# Nanobody contacts with a CarD-like protein

The target is a CarD-like/TRCF RNAP-interacting domain-containing protein from the FCB group of bacteria.

Target sequence: MINDRVVHPYHGAGVITDICMKDISGVMVECVVIKLSGGRAGILLPANSVGESGLRKVSSKKDIDSAMKMLATEGEELPKDWRRRIDVLKERVNSGDPLIIATAIRDVLARSSMTKMNPSEKRVLNEAVIAFAGELSLVRDIALEEAKKLIHKKVQGKKKTS

Starting nanobody, numbered sequentially along the chain: QVQLQESGGGLVQAGGSLRLSCAASGSTLSNYNVGWYRQAPGKEREFVAGIFTDGVLIYADSVKGRFTISRDNAKNTVYLQMNSLKPEDTAVYYCAVAPGAGNSSALLSPDNYDYWGQGTQVTVSS

This is the structural model for those sequences.
Amino acid sequence: MINDRVVHPYHGAGVITDICMKDISGVMVECVVIKLSGGRAGILLPANSVGESGLRKVSSKKDIDSAMKMLATEGEELPKDWRRRIDVLKERVNSGDPLIIATAIRDVLARSSMTKMNPSEKRVLNEAVIAFAGELSLVRDIALEEAKKLIHKKVQGKKKTS
Amino acid sequence: QVQLQESGGGLVQAGGSLRLSCAASGSTLSNYNVGWYRQAPGKEREFVAGIFTDGVLIYADSVKGRFTISRDNAKNTVYLQMNSLKPEDTAVYYCAVAPGAGNSSALLSPDNYDYWGQGTQVTVSS
Repeated sequence: MINDRVVHPYHGAGVITDICMKDISGVMVECVVIKLSGGRAGILLPANSVGESGLRKVSSKKDIDSAMKMLATEGEELPKDWRRRIDVLKERVNSGDPLIIATAIRDVLARSSMTKMNPSEKRVLNEAVIAFAGELSLVRDIALEEAKKLIHKKVQGKKKTS
Repeated sequence: QVQLQESGGGLVQAGGSLRLSCAASGSTLSNYNVGWYRQAPGKEREFVAGIFTDGVLIYADSVKGRFTISRDNAKNTVYLQMNSLKPEDTAVYYCAVAPGAGNSSALLSPDNYDYWGQGTQVTVSS
């Protein structure tokens, strides 16, 4: 459990670094400490909540490679209504599945080549890139910023081959 | 629309404690992820601690073990208990709120927060 590389569907990818007792409103609660990818913060998850949290180990190298290939596939159309578009994108990001998150990144960037992103779309794209890059960085044992660069390079490589 | 007001800052000796408060009006804080940031002179705002809508806590490595974030839903207030204060903790402390969904790594950027308070000064003397 300690040193496991894990993904929380809402909180992102990290490494379990500690199990500690935390005083929450006068009650000592056993917590799992997960250091998030990118290195400067940790989350505390109550240990008795781990089984219901959706916490999982990082994907295999094979599965992350498949998600990387998804970035290079042809983008699919997103809803024309921007609020519905944001809802669809957030649902994909919150799935915690790198393949699904890759479709969100692919589709937003494909649309952005024709129509400027609004601030909400930029925020969701950033969330999606960080979520995907967080897991990618742990699977490939690379820095978070290097993982982000690989994602953008993969999308740009699609444009060069078409 | 939410309005945020920080309080509880001041001057304290190294090793001392302060408790910051972030009181909200215009919306219920339990519907938002709430973060504390700080900004020292000449530096960019940096993440300190946060509490998510699901109750999960997040702390920057620099404050781990010394600071505790908590929420009092009855008072619509989030607190930052700061213990074992160091001169390096000297800064203006801000609270901010973000939508209740999203990856926690994305929420470590100040750009992801929709509403900010005005800030409260914390000064730690050596």

All structures here are computed, and each outcome comes from comparing predicted interfaces rather than from measurement.

## The CDR2 and CDR3 loops

Step 1 makes three replacements in the binder: D54H, G102I and A106H. In CDR2, D54 hydrogen-bonds to target H11. In CDR3, G102 grazes target Y10, N94 and E127, while A106 rests against that same glutamate. The combination is predicted to be very harmful. No reliable binding arrangement emerges, perhaps because the larger side chains crowd the interface.

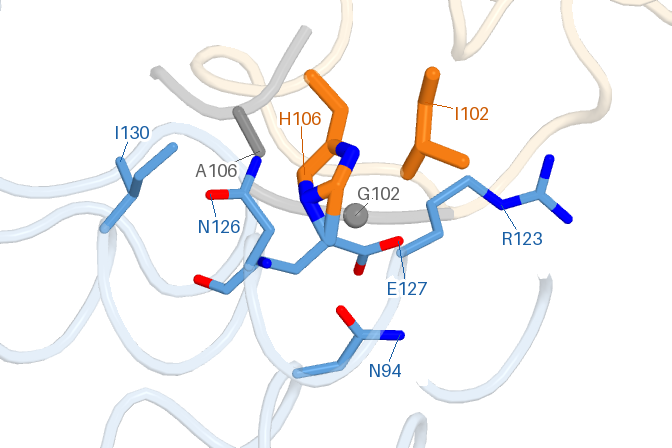
A106H and G102I near target N94, E127 and I130, with old side chains in gray, new ones in orange and target residues in blue. Here and below, any dashes link polar atoms that lie close in one sampled model; the text follows the consensus of the predictions, so the two can differ.

Step 2 returns to the starting design for N103D and S104D. Both original residues form backbone hydrogen bonds with target Y10, and S104 also touches target H11 and bonds to its backbone. This variant badly underperforms in silico and cannot be placed with confidence. Adjacent negative charges may be costly to bury, especially near target E127.

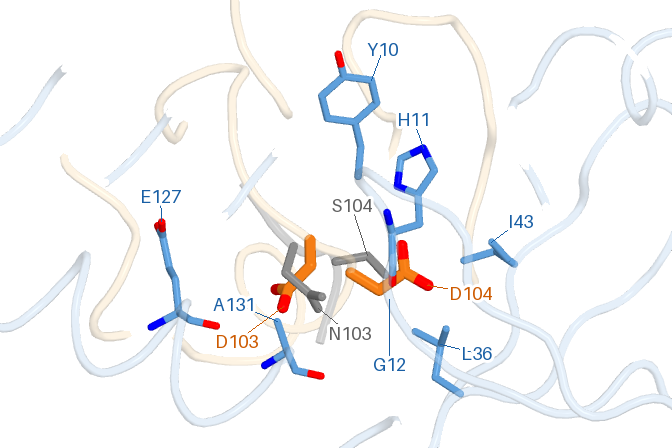
S104D and N103D laid onto the earlier pose, beside target Y10, H11 and E127.

Step 3 combines F52P, Y59N and S104A. F52 lies against target H11, Y59 contacts target L44 and pairs its backbone with target G42, and S104 engages target Y10 and H11. The result is a predicted gain, and this design becomes the parent sequence. P52 still touches the histidine, N59 keeps only the backbone pairing, and A104 contacts the histidine and bonds to it through the backbone. Neither aromatic ring appears essential, though no single replacement can take the credit.

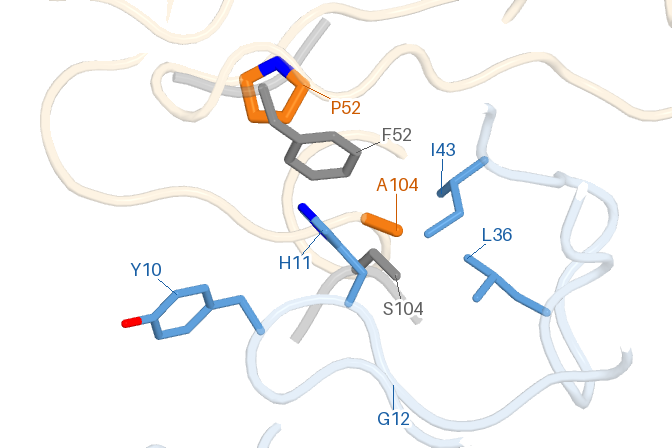
S104A and F52P with target Y10, H11, L36 and I43.

Step 4 tries N59Y and L108P, where N59 pairs with the backbone of target G42 and L108 sits against target A41. The pair is inferior by the score and is dropped. The restored tyrosine reaches target K22 and L44, but P108 only skims target R40 and A41. Losing the leucine's nonpolar contact may outweigh anything the ring adds.

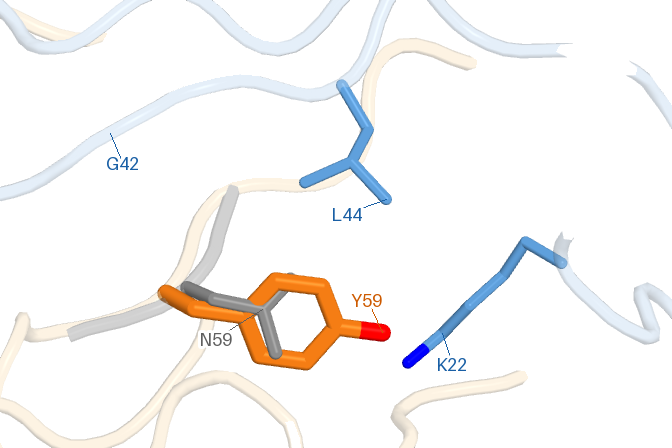
N59Y with target K22, G42 and L44.

Step 5 introduces D54R and L108I, altering the hydrogen-bond partner of target H11 and the residue against target A41. Together they are expected to hurt, so the parent sequence stands. R54 leans on target Y10 and bonds to target H11 through its backbone, while I108 retains the alanine contact. A short, acidic side chain may suit the histidine better than a long, basic one.

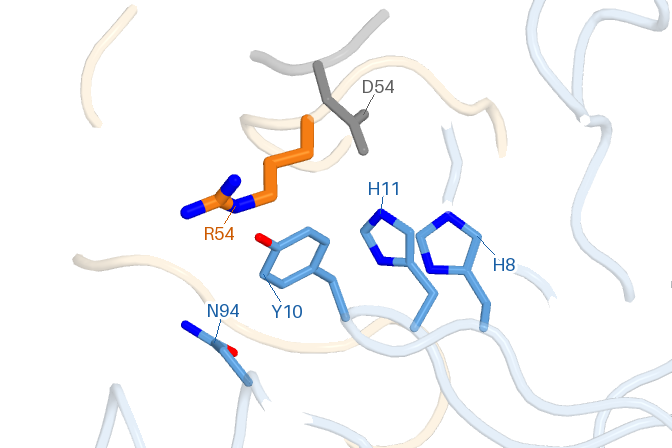
D54R with target H8, Y10, H11 and N94.

## CDR3 and its surroundings

Step 6 makes T28S in CDR1 and P99S in CDR3, where neither residue has a lasting target contact. The pair is predicted to be helpful and joins the parent sequence. The serines also stay clear of the target. Elsewhere, binder G102 gains a backbone hydrogen bond to target Y10, framework D61 reaches target A41, and P52 slips from target H11. Removing proline may let CDR3 settle differently, but the contacts do not establish a cause.

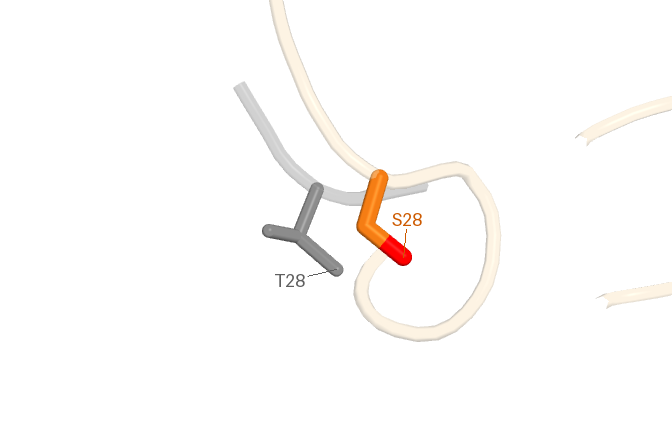
T28S, with no target residue close enough to draw.

Step 7 brings A104T and S105V. A104 touches target H11 and bonds to it through the backbone, while S105 lies against target I130. The variant outperforms the parent sequence in silico and takes its place. T104 keeps the backbone bond, adds a side-chain hydrogen bond to the histidine and reaches target L36. V105 contacts target E127 as well as I130, though L108 loses touch with target R40. Threonine's hydroxyl and methyl plausibly match this mixed polar and nonpolar patch, while valine offers the isoleucine more hydrophobic surface.

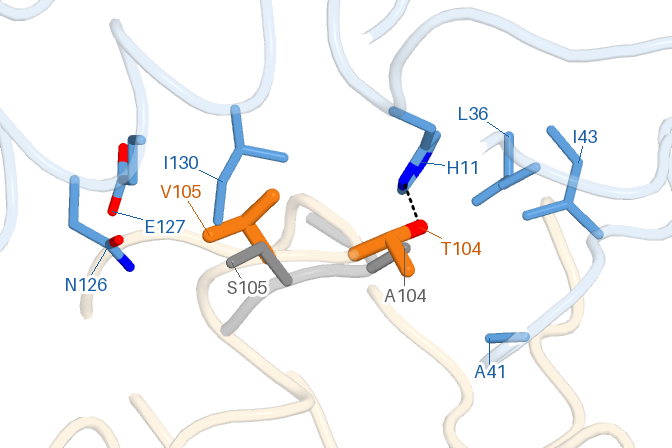
A104T and S105V with target H11, L36, E127 and I130.

Step 8 tests D54Y and N103Q. D54 still hydrogen-bonds to target H11, and N103 now rests against target Y10. A large predicted loss follows, with no trustworthy model of the complex. Both replacements are larger and may fit poorly, but there are no dependable contacts to confirm this.

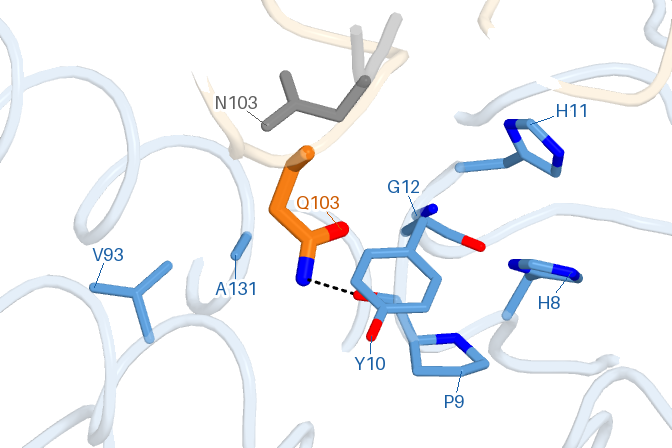
N103Q with target Y10, H11, V93 and A131.

## The strand edge and neighboring loop contacts

Step 9 pairs L57Y with G102F. L57 touches target I24 and shares backbone hydrogen bonding with target L44, while the backbone of G102 bonds to target Y10. The design is far inferior by the score. Y57 keeps its predecessor's contacts and also lies against target L44 and P46, whereas F102 loses the bond and merely brushes target H11. Glycine may permit a backbone shape that bulky residues resist.

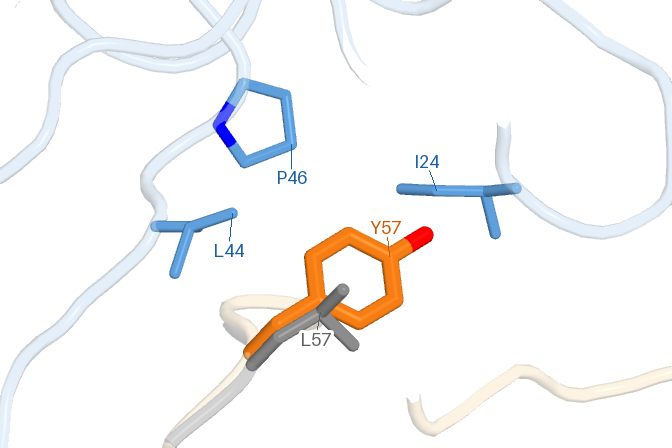
L57Y with target I24, L44 and P46.

Step 10 applies G55E, L57R and N103D. G55 lies just within reach of target L44 and P46, L57 meets target I24 and L44, and N103 contacts target Y10. These are expected to hurt greatly, and the prediction finds no convincing placement. Three new charges beside largely nonpolar groups could be to blame.

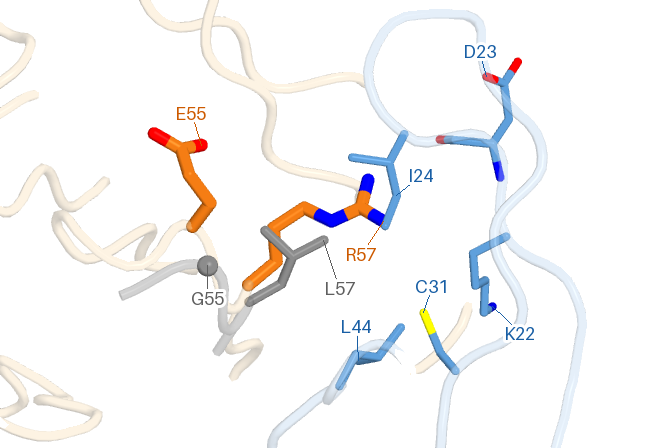
L57R and G55E laid onto the earlier pose, near target D23, I24 and L44.

Step 11 makes I58Y and N103S, changing the residues against target I43 and Y10, respectively. The variant falls far below the parent sequence in silico. Y58 retains the isoleucine contact, reaches target L36 and hydrogen-bonds to target H11, but S103 hardly meets the tyrosine. Binder G102 and T104 lose their backbone bonds to the target, suggesting that the new contacts do not compensate for a loosened CDR3.

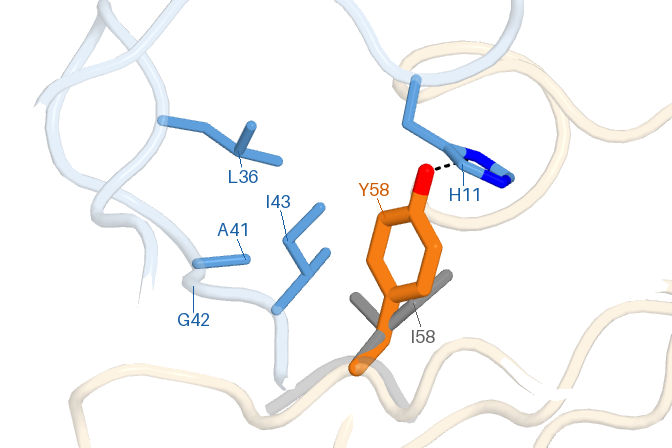
I58Y with target H11, L36 and I43.

Step 12 combines I58K, N59H and N103S, whose original residues contact target I43, G42 and Y10 in that order. It too is predicted to be very harmful. K58 hydrogen-bonds to target H11, and H59 keeps its backbone pairing while reaching target L44. The same CDR3 backbone bonds disappear, along with T104's contact with target L36. Either the shared serine or competition for the histidine from position 58 could explain both steps.

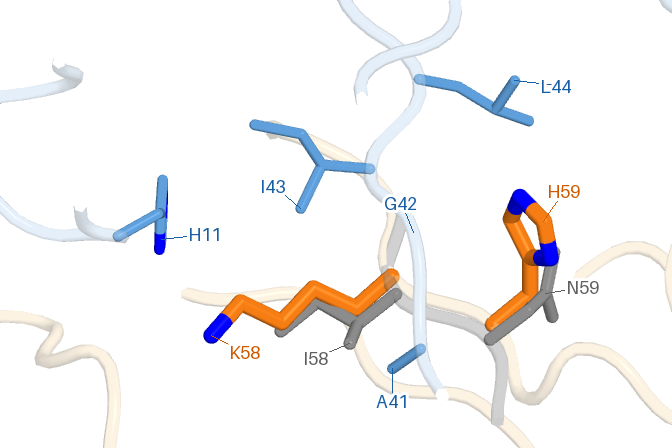
N59H and I58K with target H11, G42, I43 and L44.

## Around target Y10 and A41

Step 13 introduces A101V and G102Y. A101 grazes target Y10 and E127, and G102 makes its backbone bond to that tyrosine. The outcome is a predicted loss. V101 has no persistent contact, while Y102 trades the hydrogen bond for contact against target Y10. As with phenylalanine, a ring here seems a poor substitute for glycine.

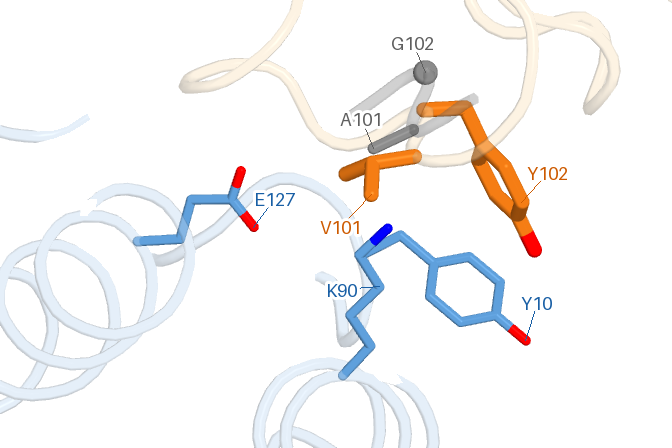
G102Y and A101V with target Y10, K90 and E127.

Step 14 tries L57M and L108R, where the leucines contact target I24 and L44, and target A41, respectively. The pair underperforms by a wide margin in silico. M57 preserves the backbone pairing and extends to target P46. R108 leaves the alanine to lie against target R40 and bond to its backbone, and binder D61 also loses the alanine contact. Placing one positive charge beside another may cost more than the new bond returns.

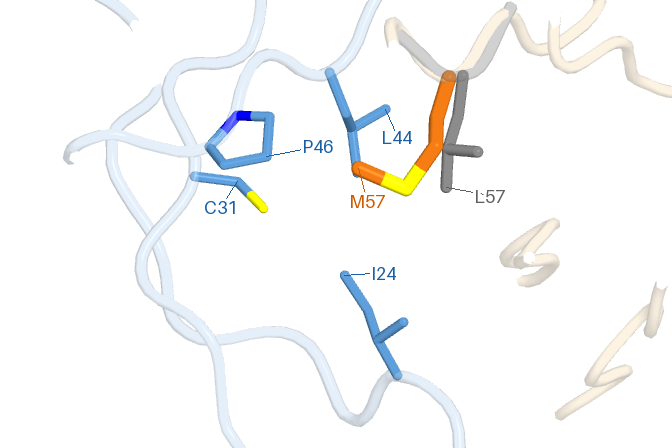
L57M with target I24, L44 and P46.

Step 15 makes P52R and N103L. P52 is only marginally in contact with target H11, and N103 rests on target Y10. This design is inferior by the score, and the binder shifts position. R52 makes little contact, while L103 spreads across target Y10, V93 and A131. T104 gains bonds to the tyrosine's backbone, but D54 loses target H11 and L57 loses target I24 and L44. Leucine may draw CDR3 toward a nonpolar patch at the expense of CDR2.

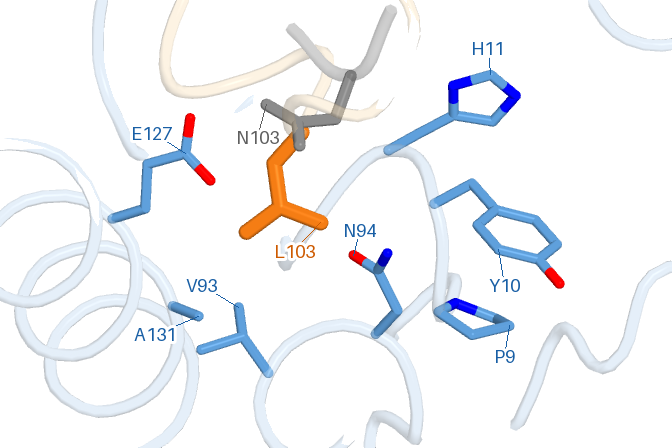
N103L with target Y10, V93 and A131.

Step 16 tests D54E and N103A, changing the partners of target H11 and Y10. The predicted loss is large. E54 still hydrogen-bonds to the histidine, but A103 makes only glancing contact and G102 loses its bond to the tyrosine. That bond also vanishes in both N103S variants, so asparagine may help hold the loop in shape.

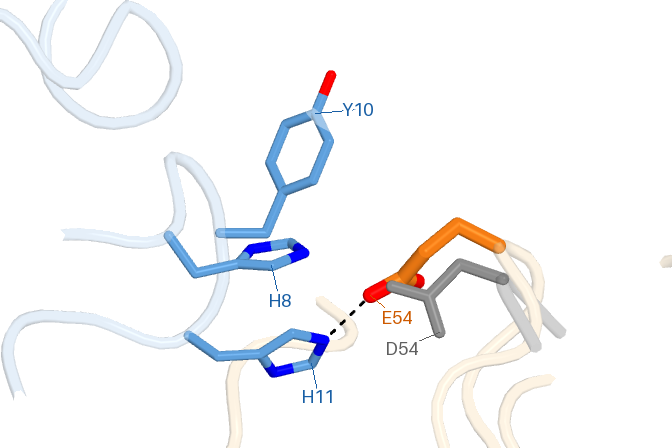
D54E with target H8, Y10 and H11.

## The whole interface

The best design is the parent sequence from step 7, carrying T28S, F52P, Y59N, P99S, S104T and S105V. It is far superior to the start by the score, and its interface is predicted with confidence.

Final sequence: QVQLQESGGGLVQAGGSLRLSCAASGSSLSNYNVGWYRQAPGKEREFVAGIPTDGVLINADSVKGRFTISRDNAKNTVYLQMNSLKPEDTAVYYCAVASGAGNTVALLSPDNYDYWGQGTQVTVSS

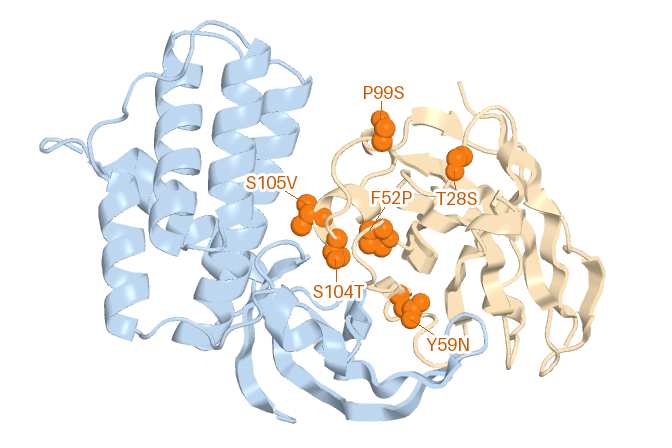
The final complex, with the target in pale blue, the binder in pale orange and side chains that differ from the start as orange spheres.

The predictions favor a binder that pairs its backbone with the target's strand edge: L57 with target L44, N59 with G42, and D61 with R40. D61 also forms a salt bridge with target K35. Moderate aliphatic side chains cover the nonpolar surface, with V56 and I58 on target I43, L57 on I24, V105 on I130 and L108 on A41.

Around target Y10 and H11, the favored residues are compact: aspartate at binder position 54 and threonine at 104 to hydrogen-bond with the histidine, and glycine at 102 and asparagine at 103 to meet the tyrosine. Since replacements always come in groups, these individual preferences remain inferences. The predictions disfavor bulk at 102, new charges along the interface, and extra side-chain contacts that come at the cost of backbone hydrogen bonds.